Interface changes in a three-dimensional model of a minibinder on a glyoxalase

The most distinctive residue of this site is an exposed phenylalanine on a loop of the target, a glyoxalase from Actinomycetes, on which several binder side chains converge. The binder is an 81-residue helical minibinder. Every structure and every statement about binding below is computed, and none is measured.

Target sequence: MVSEGIGALFLETHNWGKAARFFQALGYEIEFETDHQSGQLRSKVGPPVFIAEIPEDRTPGMQLVLRIADAEAAEQQLKDLGLEGPFEPTHFGTMMTTLRDPDGRVWGLQAPLSGHTSEQA

Starting design: SPNITEEEHKQIVSDLVKYLLELVKKEEIPDLKKVRESLEKLAKKKGKPEEAVDDLISILEKNPDRFAIYYVIFLIYQHFN

The two are predicted to dock like this:
Amino acid sequence: MVSEGIGALFLETHNWGKAARFFQALGYEIEFETDHQSGQLRSKVGPPVFIAEIPEDRTPGMQLVLRIADAEAAEQQLKDLGLEGPFEPTHFGTMMTTLRDPDGRVWGLQAPLSGHTSEQA
Amino acid sequence: SPNITEEEHKQIVSDLVKYLLELVKKEEIPDLKKVRESLEKLAKKKGKPEEAVDDLISILEKNPDRFAIYYVIFLIYQHFN
Repeated sequence: MVSEGIGALFLETHNWGKAARFFQALGYEIEFETDHQSGQLRSKVGPPVFIAEIPEDRTPGMQLVLRIADAEAAEQQLKDLGLEGPFEPTHFGTMMTTLRDPDGRVWGLQAPLSGHTSEQA
Repeated sequence: SPNITEEEHKQIVSDLVKYLLELVKKEEIPDLKKVRESLEKLAKKKGKPEEAVDDLISILEKNPDRFAIYYVIFLIYQHFN
């Protein structure tokens, strides 16, 4: 199994306050707020959403992060499908890389540090 | 170096996040030496190893686009706040 679904969302907005209120109306809660028009919201289930404000003259973008159960298996299965390098271990208990889809979108990939997670039941 | 106070720590987090987000707004790349200096102070206060600072710097160095910056801010709040 390569993917365990969406693990995080990074979202841009033209107005932090309006975006935060939109997600709060849908049942999200602010997990933390920075001092600079950005913050993270979380619902009871599903991934967190980190939201940052950008200037009005730029089109808001987004990036999704996929949770990967097994980085080695993913590297083997994805090597010809736009993987932008091997997973890089971090000292936060995860490994990370990026994947470019056929339309040129960049996705984050995050896996547990190698050797720690077997196939999920 | 001596540990920073809790008030200094909060100010460094706020200033660093503000700096990074202003770079996104200005479409500028980060000064990695400036970012590392701030992260080292935070890491020492929170008992994080220097390698965790290296991880964040590597993220910005390898792919200095705005989503890498948002991810670094996320990690600062998760691990250094």

That phenylalanine is F92. In the starting model it meets A52, D55 and L56 from the binder's helix 3 and L75 and H79 from helix 4. Beside it, the target's H91 hydrogen-bonds with D55. Further along helix 4, F67, Y70, Y71 and F74 lie against the target's strands around F10, and R66 pairs with the target's E12. Helix 1 covers the loop around H36, and E27, just after it, pairs with the target's R58. Each design below is compared with the incumbent, the best design so far, which at first is the starting design.

1. The first design combines E51Q + Y70L. In helix 3, E51 rests against the target's H91. In helix 4, Y70 lies over F10, F50 and A52 and hydrogen-bonds to E12. Scored computationally: E51Q + Y70L. Verdict: loss. The incumbent stays. Q51 still meets H91, and L70 keeps F10, F50 and A52 but not E12; L21 also gains contact with S38. Leucine has no hydroxyl to offer E12, which may account for the loss, though the two changes are not separated.

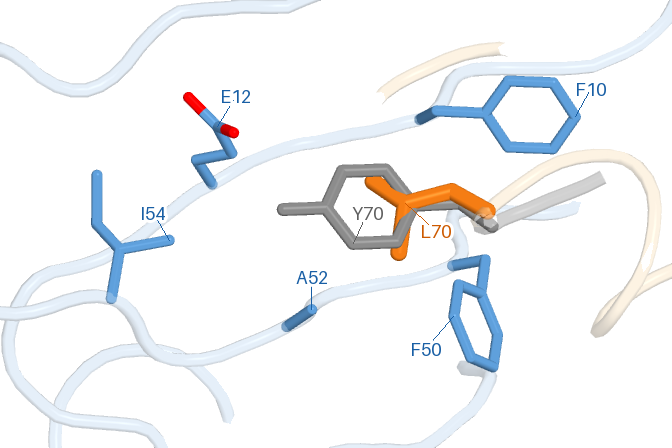
Y70L, with the old side chain in gray, the new one in orange and target residues F10, E12, F50, A52 and I54 in blue. Only one of the repeated predictions is pictured each time, with dashes for its possible hydrogen bonds; only those that persist from model to model count as bonds in the text.

2. The next design carries D55G + R66K. D55 touches T90 and F92, and its side chain hydrogen-bonds to both the side chain and the backbone of H91. R66 forms a salt bridge with the target's E12. D55G + R66K is, by prediction, a large loss for binding, so the incumbent stays. Neither new residue is placed reliably enough for its contacts to be read. Glycine has no side chain with which to replace the bonds to H91, a likely contributor, but the share due to R66K is unknown.

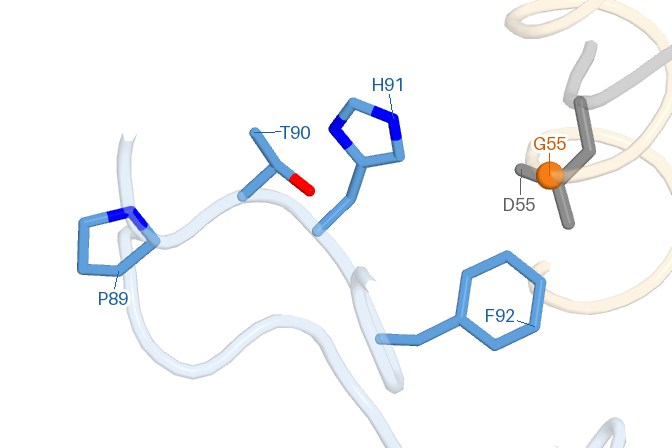
D55G beside target residues P89, T90, H91 and F92.

3. Here the single change is Y71Q. In helix 4, Y71 lies against the target's F10 and M96. Probably, Y71Q leaves the binder binding the target just as tightly, according to the model. The incumbent is retained. Q71 keeps F10 and gives up M96. The aromatic ring therefore seems dispensable here, perhaps because glutamine is still long enough to reach F10.

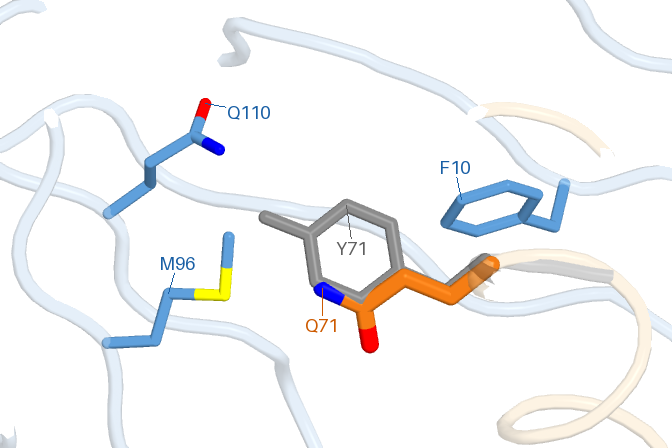
Y71Q beside target residues F10, M96 and Q110.

4. This design joins K18R + R66Y. K18, in helix 1, rests against the target's H36, while R66 holds its salt bridge with E12. In the presence of K18R + R66Y, predicted binding to the target appears diminished, and the incumbent stays. R18 keeps H36 and adds a salt bridge with D35, whereas Y66 makes only marginal contact with R58. Tyrosine carries no positive charge to answer E12, so that exchange may outweigh the new bridge at D35; the pair does not prove it.

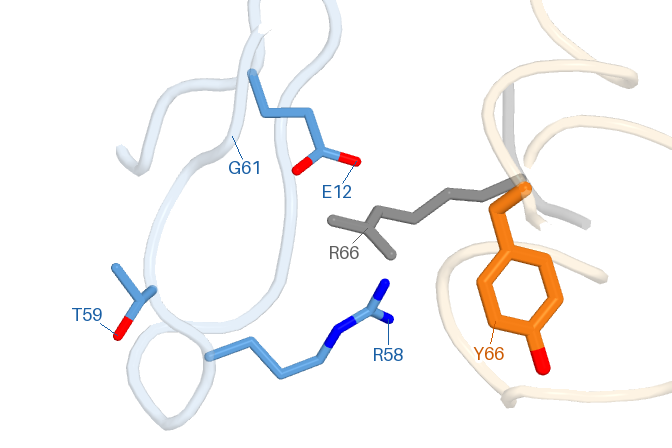
R66Y beside target residues E12, R58, T59 and G61.

5. The change is F67R. In helix 4, F67 sits among the target's F10, G61, M62 and Q63. Binding-wise, the F67R variant is predicted to be severely impaired, and the incumbent stays. R67 keeps Q63 and reaches V106, but loses the other three. Contacts also vanish elsewhere: A52 with F92, K62 with E88, and Y70 with F50. A charged side chain is probably a poor substitute for an aromatic one beside F10 and M62.

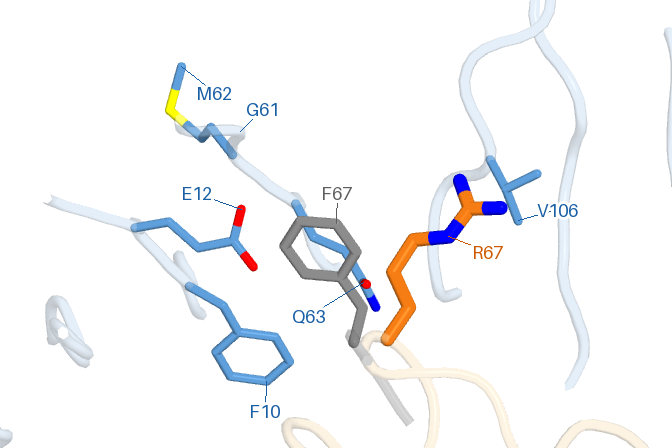
F67R beside target residues F10, E12, G61, M62, Q63 and V106.

6. This design carries L21Q + E27R. L21, in helix 1, lies against the target's H36; E27, in the loop that follows, touches R58 and forms a salt bridge with it. The L21Q + E27R variant shows essentially unchanged predicted binding to the target, and the incumbent stays. Q21 keeps H36, hydrogen-bonds to its backbone and also bonds to S38. R27 still touches R58, now with two positive charges close together. S14 and V17 gain contacts with H36, while E22 loses H36 and K25 loses its bond to Q37. The polar gains at Q21 may offset the repulsion at R27.

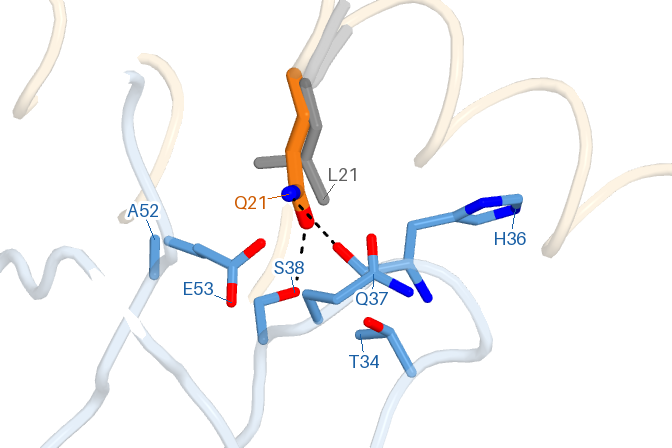
L21Q beside target residues T34, H36, Q37, S38, A52 and E53.

7. The change is D55N, at the helix 3 position where the aspartate touches T90 and F92 and bonds twice to H91. Scored in the model: D55N. Verdict: loss. The incumbent stays. N55 keeps T90 and the bond to the backbone of H91, but loses the bond to the H91 side chain and the contact with F92. Asparagine is nearly the same size as aspartate but uncharged, so the negative charge probably matters beside this histidine.

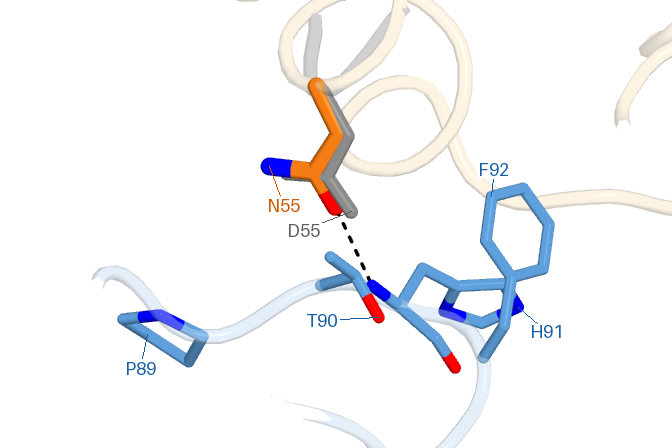
D55N beside target residues P89, T90, H91 and F92.

8. Two helix 3 changes come together, E51H + L56N. E51 rests against the target's H91 and L56 against F92. E51H + L56N is a predicted loss for binding, and the incumbent stays. H51 only grazes H91, and N56 has no lasting contact with the target. A52 and H79 also lose F92, and D55 loses its bond to the H91 side chain. Polar asparagine is likely a weaker partner than leucine for F92, but E51H may contribute too.

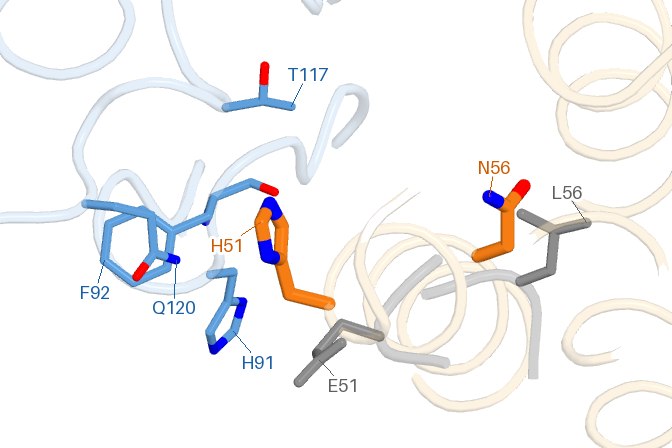
E51H and L56N beside target residues H91, F92, T117 and Q120.

9. The change is K48V, in a binder loop where the lysine has no lasting contact with the target. Probably, K48V leaves the binder binding the target more tightly, by the model's estimate. It is carried forward, and the design becomes the incumbent. V48 does not reach the target either. In helix 1, S14 exchanges D35 for H36, bonding through both side chain and backbone, and V17 gains H36, while E22 loses it. These contacts do not explain how a change at position 48 produces the gain.

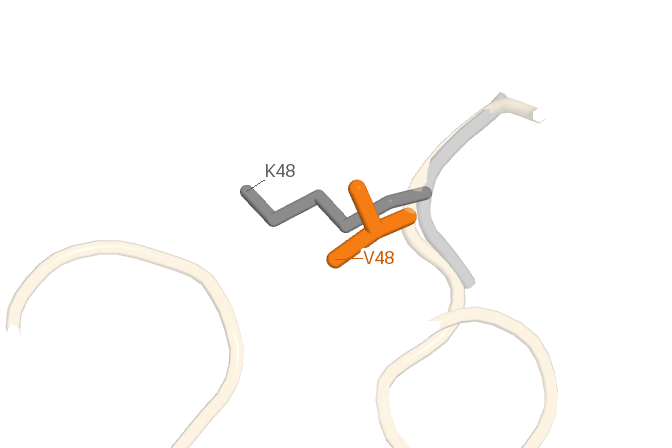
K48V, with no target residue close enough to be drawn.

10. On the new incumbent, this design adds F67S + Q78M. F67 still fills its place among F10, G61, M62 and Q63, and Q78, near the end of helix 4, lightly brushes E31 and F32. In the presence of F67S + Q78M, predicted binding to the target appears greatly diminished, and the incumbent stays. Neither new side chain has a dependable position. Serine is far smaller than phenylalanine and probably leaves much of that hydrophobic surface uncovered, although Q78M is not tested separately.

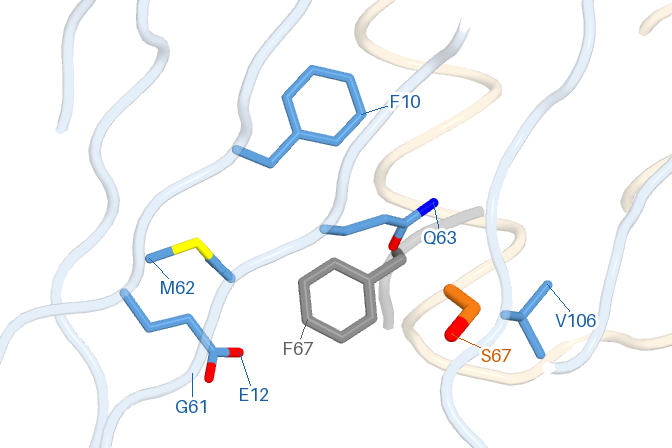
F67S beside target residues F10, E12, G61, M62, Q63 and V106.

11. This design brings F74K + Q78E, both in helix 4. In the incumbent, F74 touches the target's F32 and Q40, and Q78 brushes E31 and F32. Binding-wise, the F74K + Q78E variant is improved in the prediction. Both changes are carried forward. K74 lies along F10, Q40 and F50 and hydrogen-bonds to Q40, as does E78. Each also sits near a matching charge, R42 and E31 respectively. The whole pose shifts: S14 regains D35, the backbone of K25 bonds to R58, and A52 exchanges F92 for L113, while E51 loses H91 and D55 loses T90. The new bonds to Q40 may help, but the shift and the pairing leave the cause open.

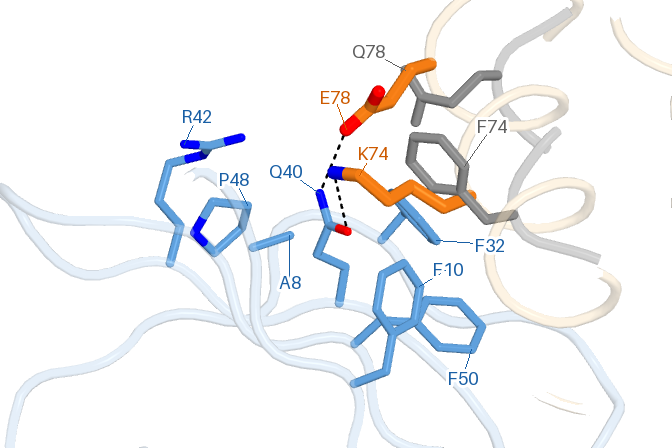
F74K and Q78E beside target residues A8, F10, F32, Q40, R42, P48 and F50.

12. The changes are V24I + K74P. In helix 1, the backbone of V24 hydrogen-bonds to the target's R58; K74 holds the contacts just described. The V24I + K74P variant shows strongly reduced predicted binding to the target, and the incumbent stays. I24 keeps the backbone bond, while P74 touches F32 and F50 and loses Q40. The pose shifts again, restoring E51 to H91, A52 to F92 and D55 to T90, at the cost of contacts with M95 and L113. Proline cannot bond to Q40 through its side chain and tends to disturb a helix, a plausible cause that the pairing does not isolate.

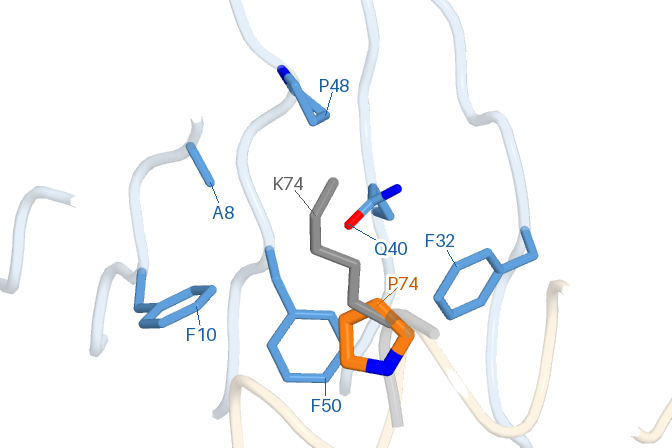
K74P beside target residues A8, F10, F32, Q40, P48 and F50.

13. This design combines V13L + Y71Q. V13, in helix 1, has no lasting contact with the target. In the shifted incumbent, Y71 touches F10, M95, M96 and Q110 and hydrogen-bonds to Q110 and to the backbone of A111. Scored by prediction: V13L + Y71Q. Verdict: gain. Both changes are carried forward. L13 still does not reach the target, and Q71 keeps only F10. The pose shifts, and E51 returns to H91, A52 to F92 and D55 to T90, while contacts with M95 and L113 disappear. The recovered contacts may compensate for those of the tyrosine, but the separate contributions remain unknown.

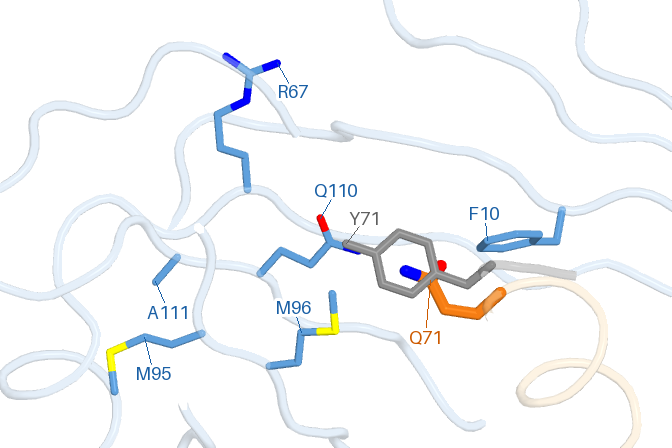
Y71Q beside target residues F10, M95, M96, Q110 and A111, with the binder's R67 position not part of the change.

14. The change is E27G, in the loop after helix 1, where the glutamate's one contact is its salt bridge with the target's R58. E27G is predicted to be roughly binding-neutral, and the incumbent stays. G27 has no lasting contact with the target. The bridge to R58 therefore seems to contribute little in this model.

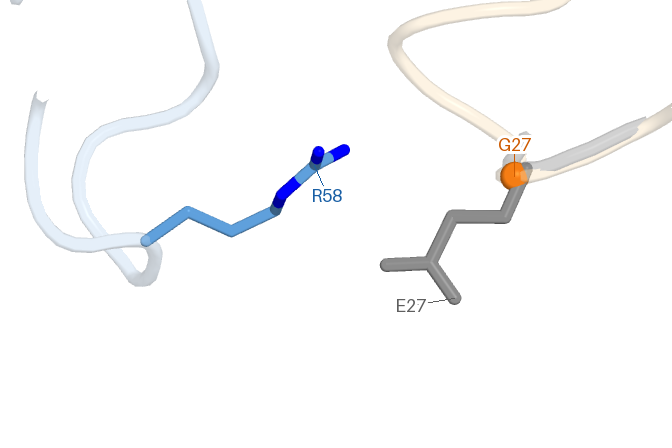
E27G beside target residue R58.

15. This design joins D55Y + Y70F. D55 touches T90 and bonds to the side chain and backbone of H91; Y70 lies over F10, E12, F50 and A52 and hydrogen-bonds to E12. Probably, D55Y + Y70F leaves the binder binding the target much less tightly, as modelled. The incumbent stays. Y55 turns to M95 and L113 and bonds to the backbone of A111, abandoning T90 and H91. F70 keeps its neighbors but loses the hydrogen bond, and K74 loses F50. Tyrosine lacks the negative charge of aspartate, a likely part of the loss, though Y70F may add to it.

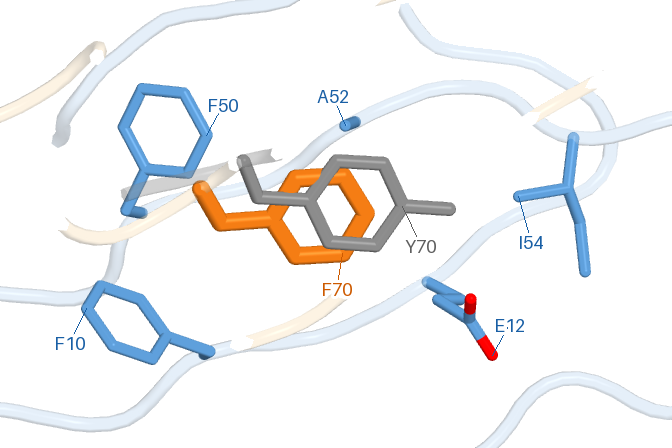
Y70F beside target residues F10, E12, F50, A52 and I54.

16. The change is E27Q, again at the residue that pairs with the target's R58. In the presence of E27Q, predicted binding to the target appears about unaffected, and the incumbent stays. Q27 makes only slight contact with R58. Glutamine is similar in size but uncharged, which again suggests that the charge pair matters little here.

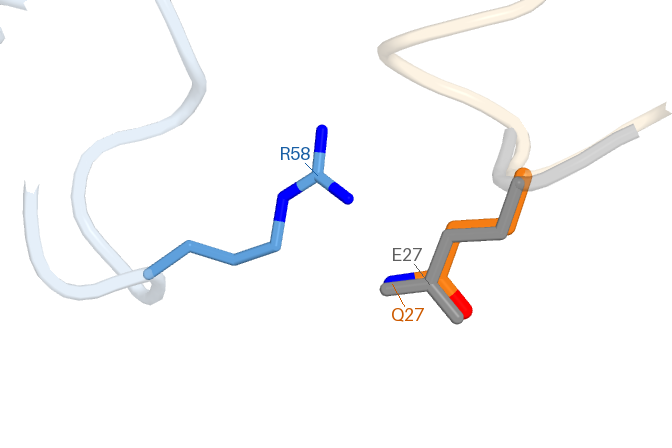
E27Q beside target residue R58.

17. The changes are V24I + E27R. The backbone of V24 bonds to R58, and E27 forms its salt bridge with the same target residue. Binding-wise, the V24I + E27R variant is predicted to be about unchanged, and the incumbent stays. I24 keeps the backbone bond; R27 lies against R58 despite the matching charge. The side chain at 24 probably matters little to a bond made by the backbone.

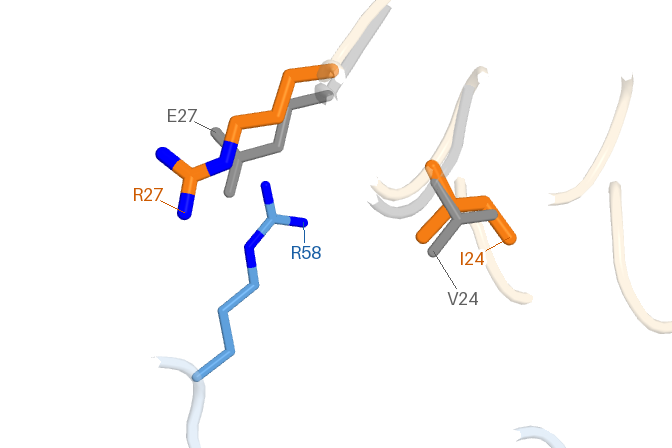
V24I and E27R beside target residue R58.

The overall best is therefore the design from trial 13, carrying V13L, K48V, Y71Q, F74K and Q78E. It is predicted to bind far better than the starting design, with a confidently modelled interface.

Final design: SPNITEEEHKQILSDLVKYLLELVKKEEIPDLKKVRESLEKLAKKKGVPEEAVDDLISILEKNPDRFAIYQVIKLIYEHFN

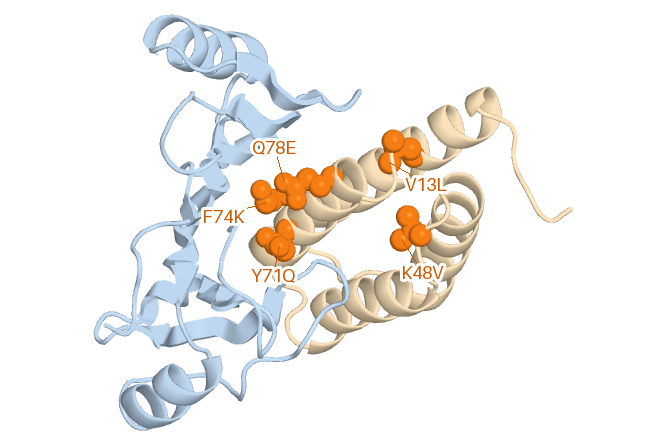
The whole final complex, with the target in pale blue, the binder in pale orange and the side chains that differ from the start as orange spheres.

What this target wants from a binder, as far as the predictions favor anything, is a hydrophobic core framed by well-placed charges. At 67, they favor a large aromatic side chain against F10 and M62: arginine alone is costly, and serine is too in a pair. At 55, they favor aspartate facing H91; asparagine alone is worse, and glycine and tyrosine fare badly in pairs. Less certainly, they favor keeping leucine at 56 against F92, tyrosine at 70 over F10 and F50 with its bond to E12, and arginine at 66 opposite E12, since these positions are tested only alongside other changes.

Position 71 tolerates glutamine. Position 74 accepts lysine, which can reach Q40, while proline there is best avoided. Position 27 is permissive: glycine and glutamine are neutral alone, and arginine is neutral in two pairs. Finally, K48V shows that a residue with no contact with the target can still alter the prediction, so a list of contacts is an incomplete guide to what improves a design.